Designing an antibody against an Ada metal-binding domain

The target comes from an Alphaproteobacteria protein containing an Ada DNA repair metal-binding domain. The site is mostly loops, with a short helical stretch, and the binder is an antibody Fv.

Target sequence: MCDDDTRWRAIETCDVKAAGTFVYGRDADRIYHSPICRTRPERDGVRFFDTPEAARQQGFRPCKDCYPDQAAWLAGASRWM

Starting design: VH: QVQLVQSGAELKKPGSSVKVSCKASGYTFTKYYMNWVKQAPGQGLEWIGRILPGDGDTHYNQDFKDKATLTVDKSTNTAYMELSSLRSEDTAVYYCARQDLIWLVDWGQGTLVTVSS VL: DIQMTQSPSTLSASVGDRVTITCKASENTRSLLSWYQQKPGKAPKLLIYGNSELHTGVPSRFSGSGSGTDFTLTISSLQPDDFATYYCGQPYDGSLTFGQGTKVEVK

Predicted complex (target, then binder):
């Protein structure tokens, strides 16, 4: 329903509560990120994944700067594992 | 409740090495980076590096890449930092700290390492 | 590398005072900055993460604000337990950089 638009807004605003609830990436570099990554993507070309595993299954690799796989107790977000 | 319990104070001679331990409890050790932080006497905090116990992924502050070696023992939930070729400027309190997301949430009590000639 | 500059280095205050500590980043950092409290002989404690989110158990008199390169920690009414040294911390490109600290001491 509004999941992708809600997810994009979380990236735009660096919403800490979104960390650990999804990851995103672009086919151009095949790197996936936490919503709180310092990277500032443009909306066009961003793909959303429910989990780091889903991103990896599509050939994406984790960003080394924002730790997109790490569990997020602090933010109250869903835990992957 | 998360606890990080570090090994006791060390008195070392220049040129030797030291291995500081940090035993973790109260959380899933393999899922969170363990960080190490230096605080020289009367000084601020300086980040040394981090290690993810689950796979050994490690990242060092460039200033410490030839000084510190980070390891873990998953069977005992213990992180280690080894400092090599000790010099007087390595005298400091060293902290381990558990990372949650990108911030240091839980800290050990610190280990004083004193290097004296 | 990013540089974090705190001011003031030392601040004298009385119980009940409003205390403001600033931290300036050499580059725009998004809202990822954290604040730590350290008392003599003790480990640092996380107070605020994500610029303005209070860590569990931190009193509401602490607040964080700011954006871009300029960030503040505010203690709205200083209490005896608040005399300590405060550090900002900033993750940047896989590293972590701390400000040099601000000591809040009894006037």
């Amino acid at each position: 329903m509004c999941d992708d638009d809600t997810r994009w807004r979380a990236i735009e605003t660096c919403d800490v509560k979104a960390a650990g609830t999804f990851v995103y990436g672009r086919d151009a570099d095949r790197i996936y990120h936490s919503p709180i990554c310092r990277t500032r993507p443009e909306r066009d070309g961003v793909r959303f994944f429910d989990t780091p595993e889903a991103a990896r299954q599509q050939g994406f690799r984790p960003c080394k700067d924002c730790y997109p796989d790490q569990a997020a107790w602090l933010a109250g977000a869903s835990r992957w594992m | 409740q998360v606890q990080l319990v570090q090994s006791g104070a060390e008195l070392k001679k220049p040129g030797s090495s030291v291995k500081v331990s940090c035993k973790a409890s109260g959380y899933t050790f393999t899922k969170y980076y363990m960080n190490w932080v230096k605080q020289a006497p009367g000084q601020g905090l300086e980040w040394i590096g981090r290690i993810l116990p689950g796979d050994g992924d490690t990242h060092y502050n460039q200033d410490f890449k030839d000084k510190a070696t980070l390891t873990v023992d998953k069977s005992t939930n213990t992180a280690y930092m080894e400092l090599s070729s000790l010099r007087s400027e390595d005298t400091a309190v060293y902290y381990c700290a558990r990372q949650d997301l990108i911030w240091l949430v839980d800290w050990g009590q610190g280990t004083l390492v004193t290097v004296s000639s | 590398d990013i540089q974090m500059t705190q001011s003031p280095s030392t601040l004298s205050a009385s119980v009940g005072d409003r205390v403001t500590i600033t931290c300036k980043a050499s580059e725009n950092t998004r809202s990822l900055l954290s604040w730590y409290q350290q008392k003599p002989g003790k480990a640092p404690k996380l107070l605020i993460y994500g610029n303005s989110e209070l860590h569990t158990g931190v009193p509401s008199r602490f607040s964080g604000s700011g954006s871009g390169t300029d960030f503040t920690l505010t203690i709205s009414s200083l209490q005896p337990d608040d005399f300590a040294t405060y550090y900002c911390g900033q993750p940047y490109d896989g590293s972590l950089t701390f400000g040099q600290g601000t000591k809040v001491e009894v006037k």

All structures and binding outcomes here are computed, and none has been measured. Each chain is numbered sequentially. Antibody residues are marked heavy or light, and unmarked residues belong to the target. Each trial is compared with the template, the best design so far.

1. Heavy G26 grazes W73, heavy Q99 grazes Y67 and Q70, and heavy I102 packs against I36. Heavy G26->I, Q99->T and I102->F together would impair recognition of the target. True? Result: True, predicted recognition is impaired. No reliable pose emerges, and the three mutations cannot be judged separately.

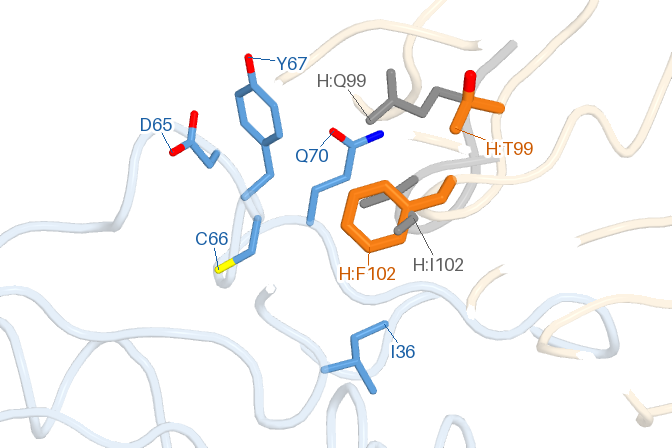
Heavy I102->F and Q99->T near I36, Y67 and Q70, with old side chains gray, new ones orange and target residues blue. The close-ups each come from a single predicted structure, whose polar contacts are dashed; the text counts only contacts that most of the models share.

2. Heavy D100, in CDR-H3, lies against A72, W73 and L74 and hydrogen-bonds to the backbone of the last two. Will the target be bound less tightly after heavy D100->E? Result: Yes, less tightly, by prediction, and the pose becomes uncertain. Glutamate keeps the charge but is longer, so it may overshoot the backbone groups that aspartate reaches.

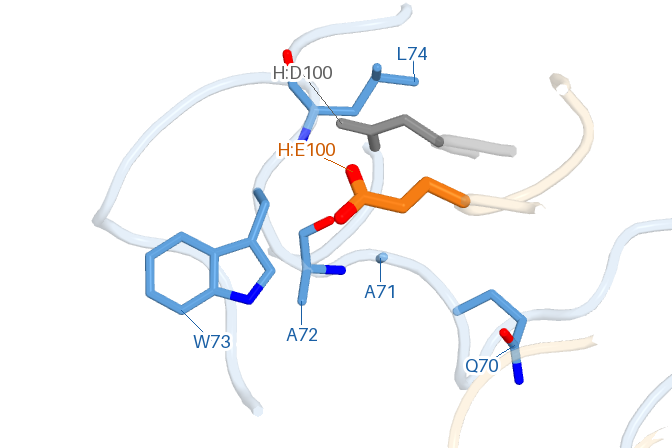
Heavy D100->E beside A72, W73 and L74.

3. Heavy Y33 rests on Y67, heavy W103 on V16, I36 and L74, and light Y92 on R38. Does binding rise after heavy Y33->F, heavy W103->F and light Y92->E? Result: Yes, predicted binding rises sharply, and this becomes the template. Heavy F33 keeps Y67, heavy F103 keeps V16 and L74, and light E92 forms a salt bridge with R38. Heavy L52, D57 and H59 gather around Y67, while heavy R50 loses its hydrogen bond there and heavy V2 and Y27 leave W73. Charge pairing and resettled packing may both help, but no mutation is isolated.

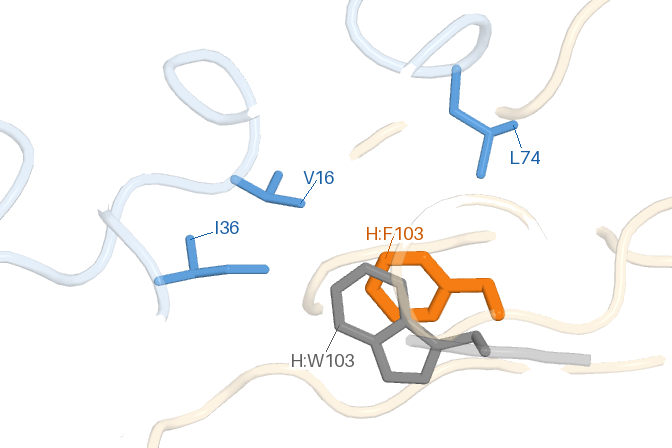
Heavy W103->F beside V16, I36 and L74.

4. Heavy K31 brushes Q70 and W80, heavy D100 holds the W73 and L74 backbone, and light R30 touches C14 and R38 and bonds to the I36 backbone. Are heavy K31->R, heavy D100->N and light R30->Y together a gain, a loss or neutral? Result: A large predicted loss. Heavy R31 finds hydrogen bonds to D69 and Q70, but heavy N100 makes only glancing contact, and light Y30 packs against C14 and R40 without bonding to I36. The missing backbone bonds probably outweigh the new ones.

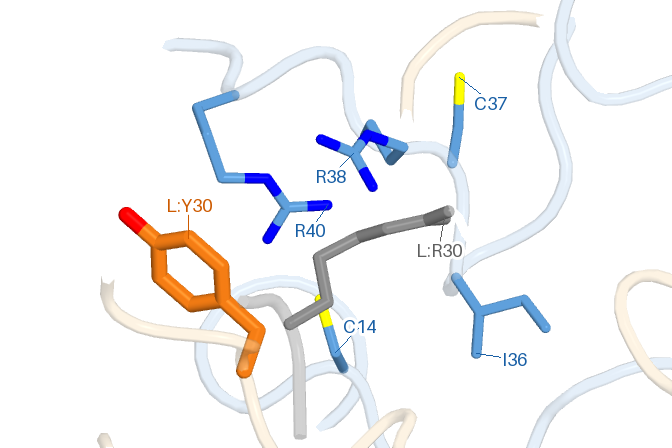
Light R30->Y near C14, I36, R38 and R40.

5. Heavy F33 contacts Y67, light L32 covers C14 and I36, and light S52 has no lasting contact. Would heavy F33->Y, light L32->P and light S52->D disrupt binding? Result: Yes, modelled binding is severely disrupted, with no dependable pose. Proline may distort CDR-L1, though the other mutations could contribute.

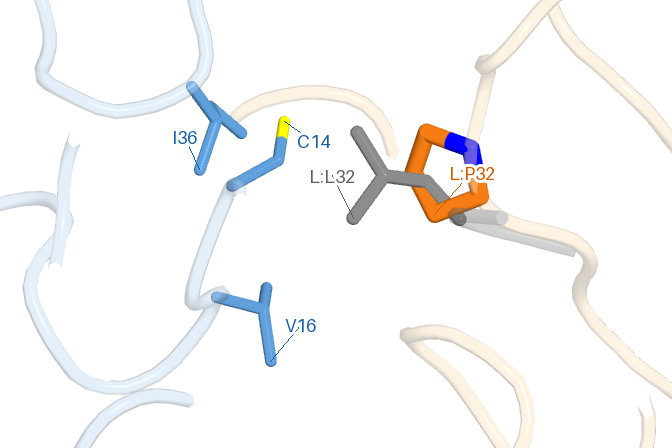
Light L32->P, laid onto the earlier design's pose, near C14, V16 and I36.

6. Heavy L52 touches Y67 and Q70, light L32 touches C14 and I36, and light E53 forms a salt bridge with K17. Heavy L52->V, light L32->P and light E53->Y would impair recognition. True? Result: True, predicted recognition is greatly impaired. Heavy V52 keeps only Y67, light P32 trades I36 for V16, and light Y53 lies against V16 and K17. Heavy H59 also leaves Y67. Thinner packing is a plausible cause, and proline is again a suspect, though never tested alone.

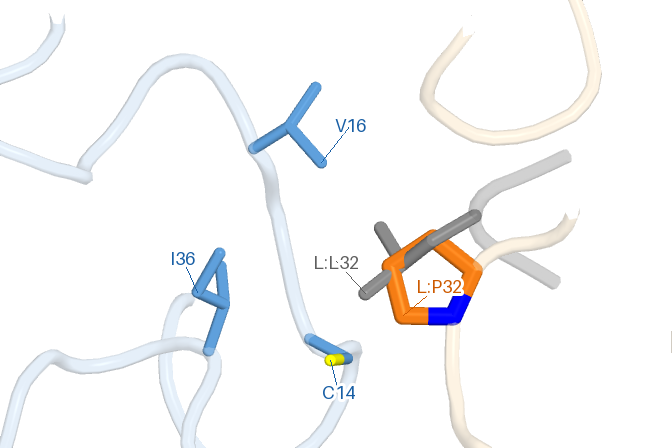
Light L32->P beside C14, V16 and I36.

7. Heavy D100 and light R30 both bond to the target's backbone, while light S31 makes no regular contact. Will the target be bound less tightly after heavy D100->L, light R30->Y and light S31->T? Result: Yes, far less tightly in the prediction. Heavy L100 touches A72 and L74, but its side chain cannot hydrogen-bond. Light Y30 only skims C14, and light T31 stays clear. As in trial 4, packing seems a poor substitute for backbone bonds.

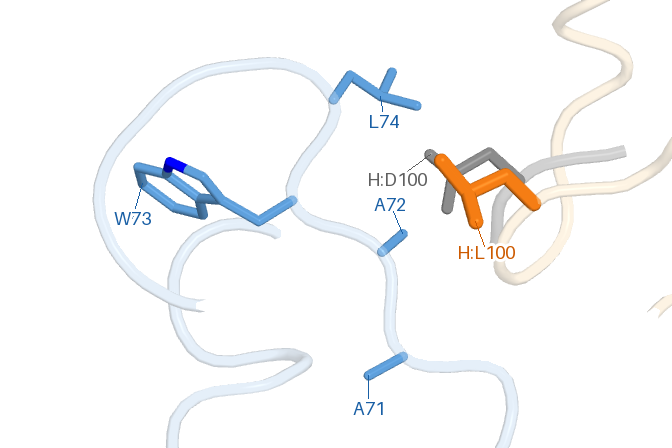
Heavy D100->L beside A72, W73 and L74.

8. Light Y49, a framework residue, lies against V16 and L74. Does binding rise after light Y49->K? Result: No, predicted binding falls steeply, and no convincing pose remains. A flexible, charged lysine probably cannot cover this hydrophobic patch as the ring does.

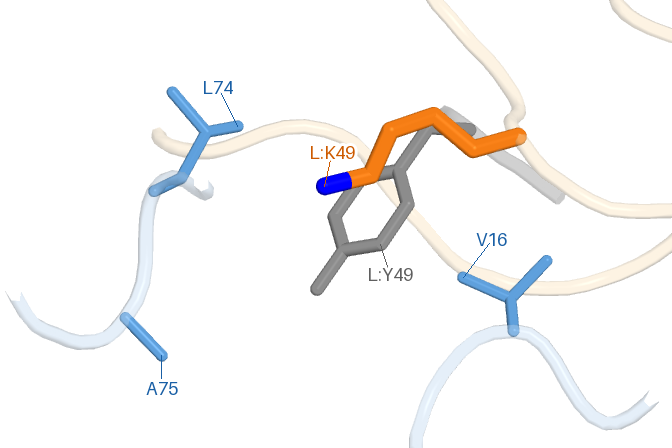
Light Y49->K near V16, L74 and A75.

9. Light E53, in CDR-L2, packs against K17 and pairs with its charge. Is light E53->Y alone a gain, a loss or neutral? Result: About neutral in predicted binding, so the template stays. The tyrosine contacts V16 and K17, and light Y49 gains a hydrogen bond to K17, perhaps offsetting the lost salt bridge. This suggests that the loss in trial 6 involves the other mutations.

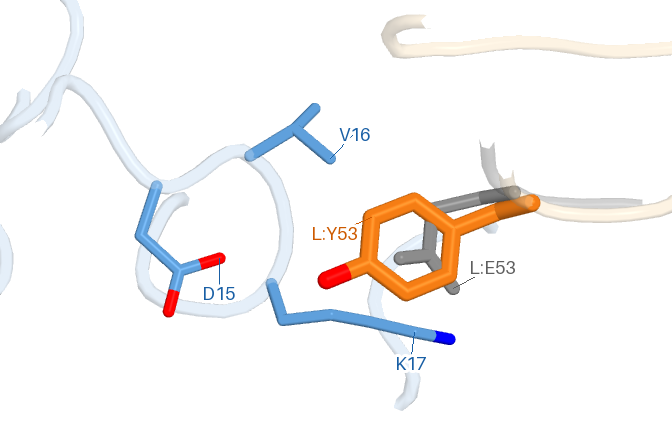
Light E53->Y near D15, V16 and K17.

10. Heavy L52 meets Y67 and Q70, while heavy F103 and light Y49 share V16 and L74. Would heavy L52->I, heavy F103->N and light Y49->Q disrupt binding? Result: Yes, severe disruption is predicted, and the pose is unresolved. Replacing both rings with polar amides likely leaves the hydrophobic patch poorly covered, although individual effects are unknown.

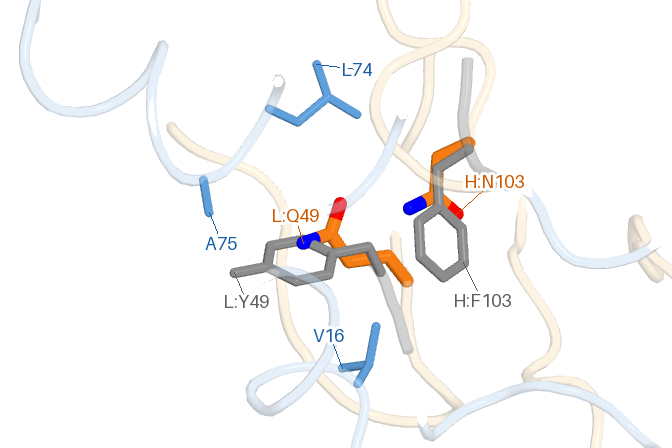
Light Y49->Q and heavy F103->N near V16, L74 and A75.

11. Heavy R50, in CDR-H2, now only grazes Y67. Heavy R50->P would impair recognition. True? Result: True, computed recognition is impaired. Proline makes no stable contact, and heavy H59 loses Y67. The arginine may matter chiefly by positioning its neighbours.

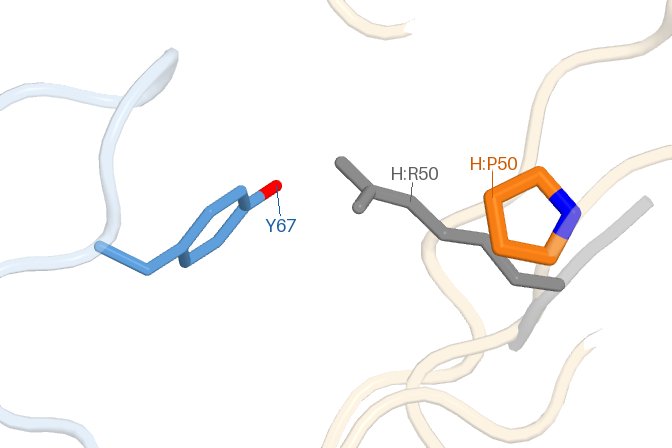
Heavy R50->P near Y67.

12. Heavy Y32, in CDR-H1, hydrogen-bonds to W73. Will the target be bound less tightly after heavy Y32->L? Result: No, it is predicted to be bound more tightly, and this becomes the template. Leucine packs against Q70 and M81. Heavy D100 adds a bond to the A72 backbone, heavy L101 gains a backbone-to-backbone bond with Q70, and heavy D57 packs against Y67. The smaller side chain may let the target loop settle closer to CDR-H3.

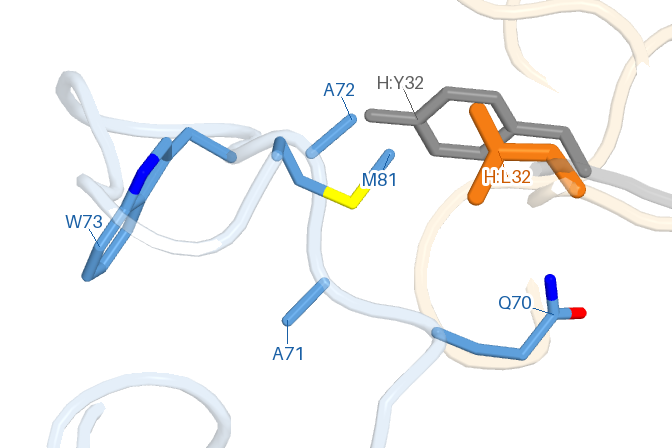
Heavy Y32->L near Q70, W73 and M81.

13. Heavy R50 still sits at the fringe of Y67. Does binding rise after heavy R50->Y? Result: No, predicted binding falls sharply. Tyrosine also just brushes Y67. Light D93 gains a salt bridge with R38, but heavy D55 and D57 lose theirs with K64, and heavy D57 stops packing against Y67. Again, arginine appears to support the rest of CDR-H2.

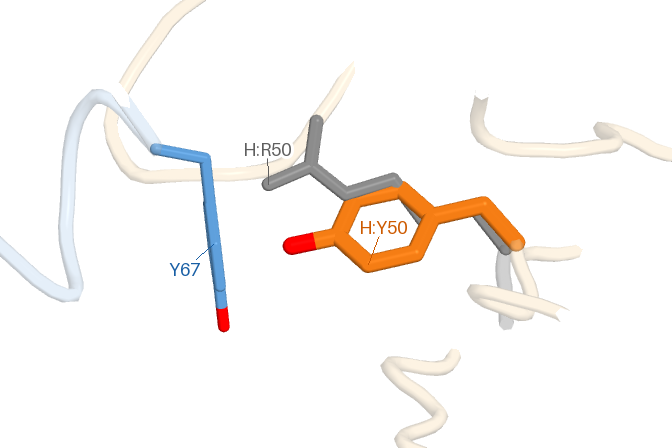
Heavy R50->Y near Y67.

14. Light G94, in CDR-L3, has no consistent target contact in this template. Is light G94->H a gain, a loss or neutral? Result: A predicted gain, and it becomes the template. Histidine hydrogen-bonds to D65 and the K64 backbone. Light D93 gains a salt bridge with R38, though it also nears the like-charged D65. The added side chain seems to reach polar partners that glycine cannot.

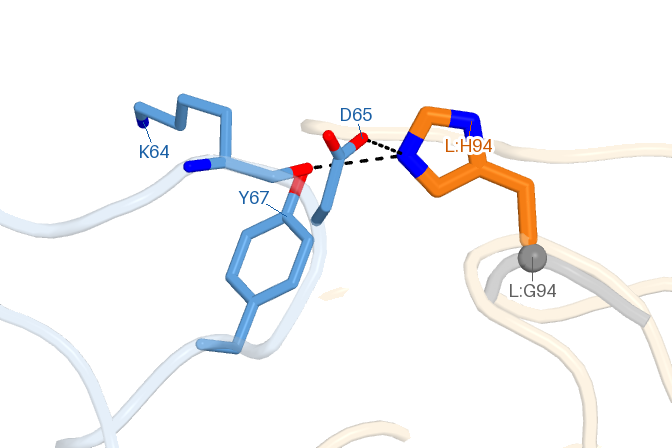
Light G94->H beside K64, D65 and Y67.

15. Heavy R50 skims Y67, heavy R98 skims A72, and light E53 pairs with K17. Would heavy R50->L, heavy R98->Q and light E53->N disrupt binding? Result: Yes, modelled binding is badly disrupted. Neither new heavy residue holds a contact, and light N53 touches K17 without a salt bridge. Light H94 packs against D65, but the K64 salt bridges and the backbone bond from heavy F33 to Q70 disappear. This echoes trial 13, without isolating heavy R50.

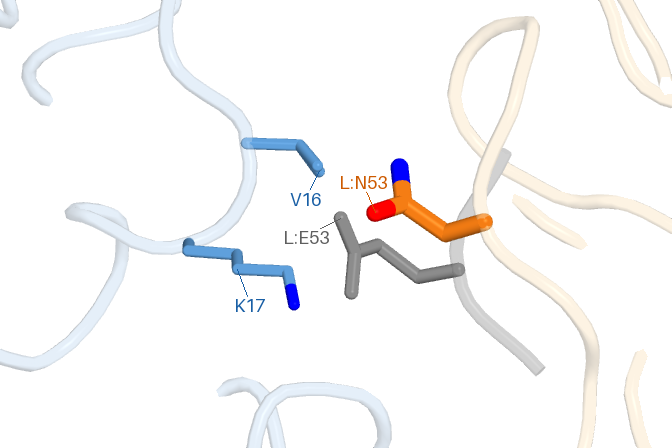
Light E53->N beside V16 and K17.

16. Heavy L101 packs against A19, A71 and L74 and bonds to Q70 through its backbone, light G50 grazes V16, and light D93 pairs with R38 close to D65. Heavy L101->Y, light G50->Y and light D93->N would impair recognition. True? Result: True, predicted recognition is much worse. Heavy Y101 reaches I36 and hydrogen-bonds to S34, light Y50 rests on V16, and light N93 meets R38 with a hydrogen bond instead of a salt bridge. Meanwhile heavy I102 loses I36, heavy F103 loses V16, and light R30 loses R38. The new rings may crowd out established contacts.

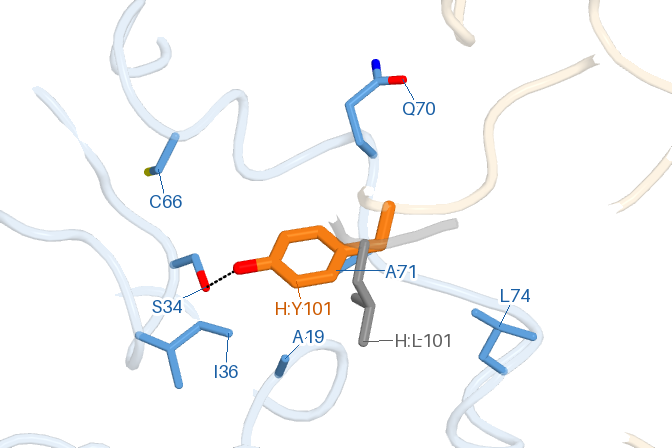
Heavy L101->Y near A19, S34, I36 and Q70.

The best design is the template from trial 14, carrying heavy Y32->L, Y33->F and W103->F with light Y92->E and G94->H. Its predicted binding is far better than that of the start, and its modelled interface is confident.

Final design: VH: QVQLVQSGAELKKPGSSVKVSCKASGYTFTKLFMNWVKQAPGQGLEWIGRILPGDGDTHYNQDFKDKATLTVDKSTNTAYMELSSLRSEDTAVYYCARQDLIFLVDWGQGTLVTVSS VL: DIQMTQSPSTLSASVGDRVTITCKASENTRSLLSWYQQKPGKAPKLLIYGNSELHTGVPSRFSGSGSGTDFTLTISSLQPDDFATYYCGQPEDHSLTFGQGTKVEVK

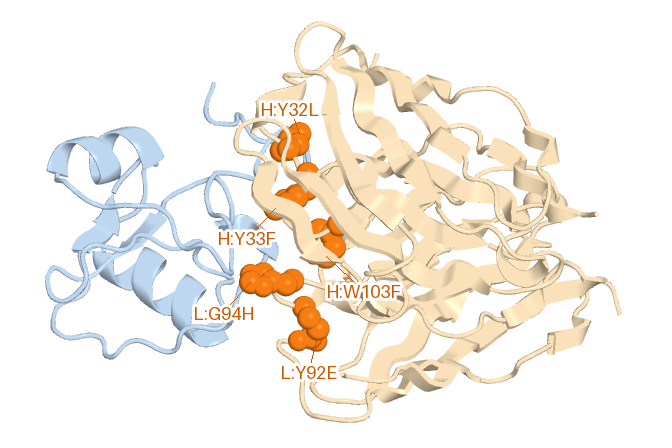
The final complex, with the target pale blue, the binder pale orange and side chains that differ from the start as orange spheres.

So what does this target want? The predictions favor a short acid at heavy 100 for the backbone of A72 to L74, and hydrophobic cover for V16 and L74 from light Y49 and heavy F103. Heavy L101, heavy I102 and light L32 extend that cover toward A19, I36 and C14. They favor leucine over tyrosine at heavy 32, beside Q70, and a ring at heavy 33 against Y67.

Around this core, the favored design offers acids to the target's basic residues: light E92 and D93 to R38, and heavy D55 and D57 to K64, apparently supported by heavy R50. Light H94 and R30 supply hydrogen bonds, while light 53 accepts glutamate or tyrosine.

The predictions argue against lengthening heavy D100, replacing heavy R50 despite its slight contact, or putting lysine at light 49. On weaker evidence from combined mutations, they also disfavor proline at light 32, tyrosine at light 30, and either polar substitutions or extra bulk around the hydrophobic patch.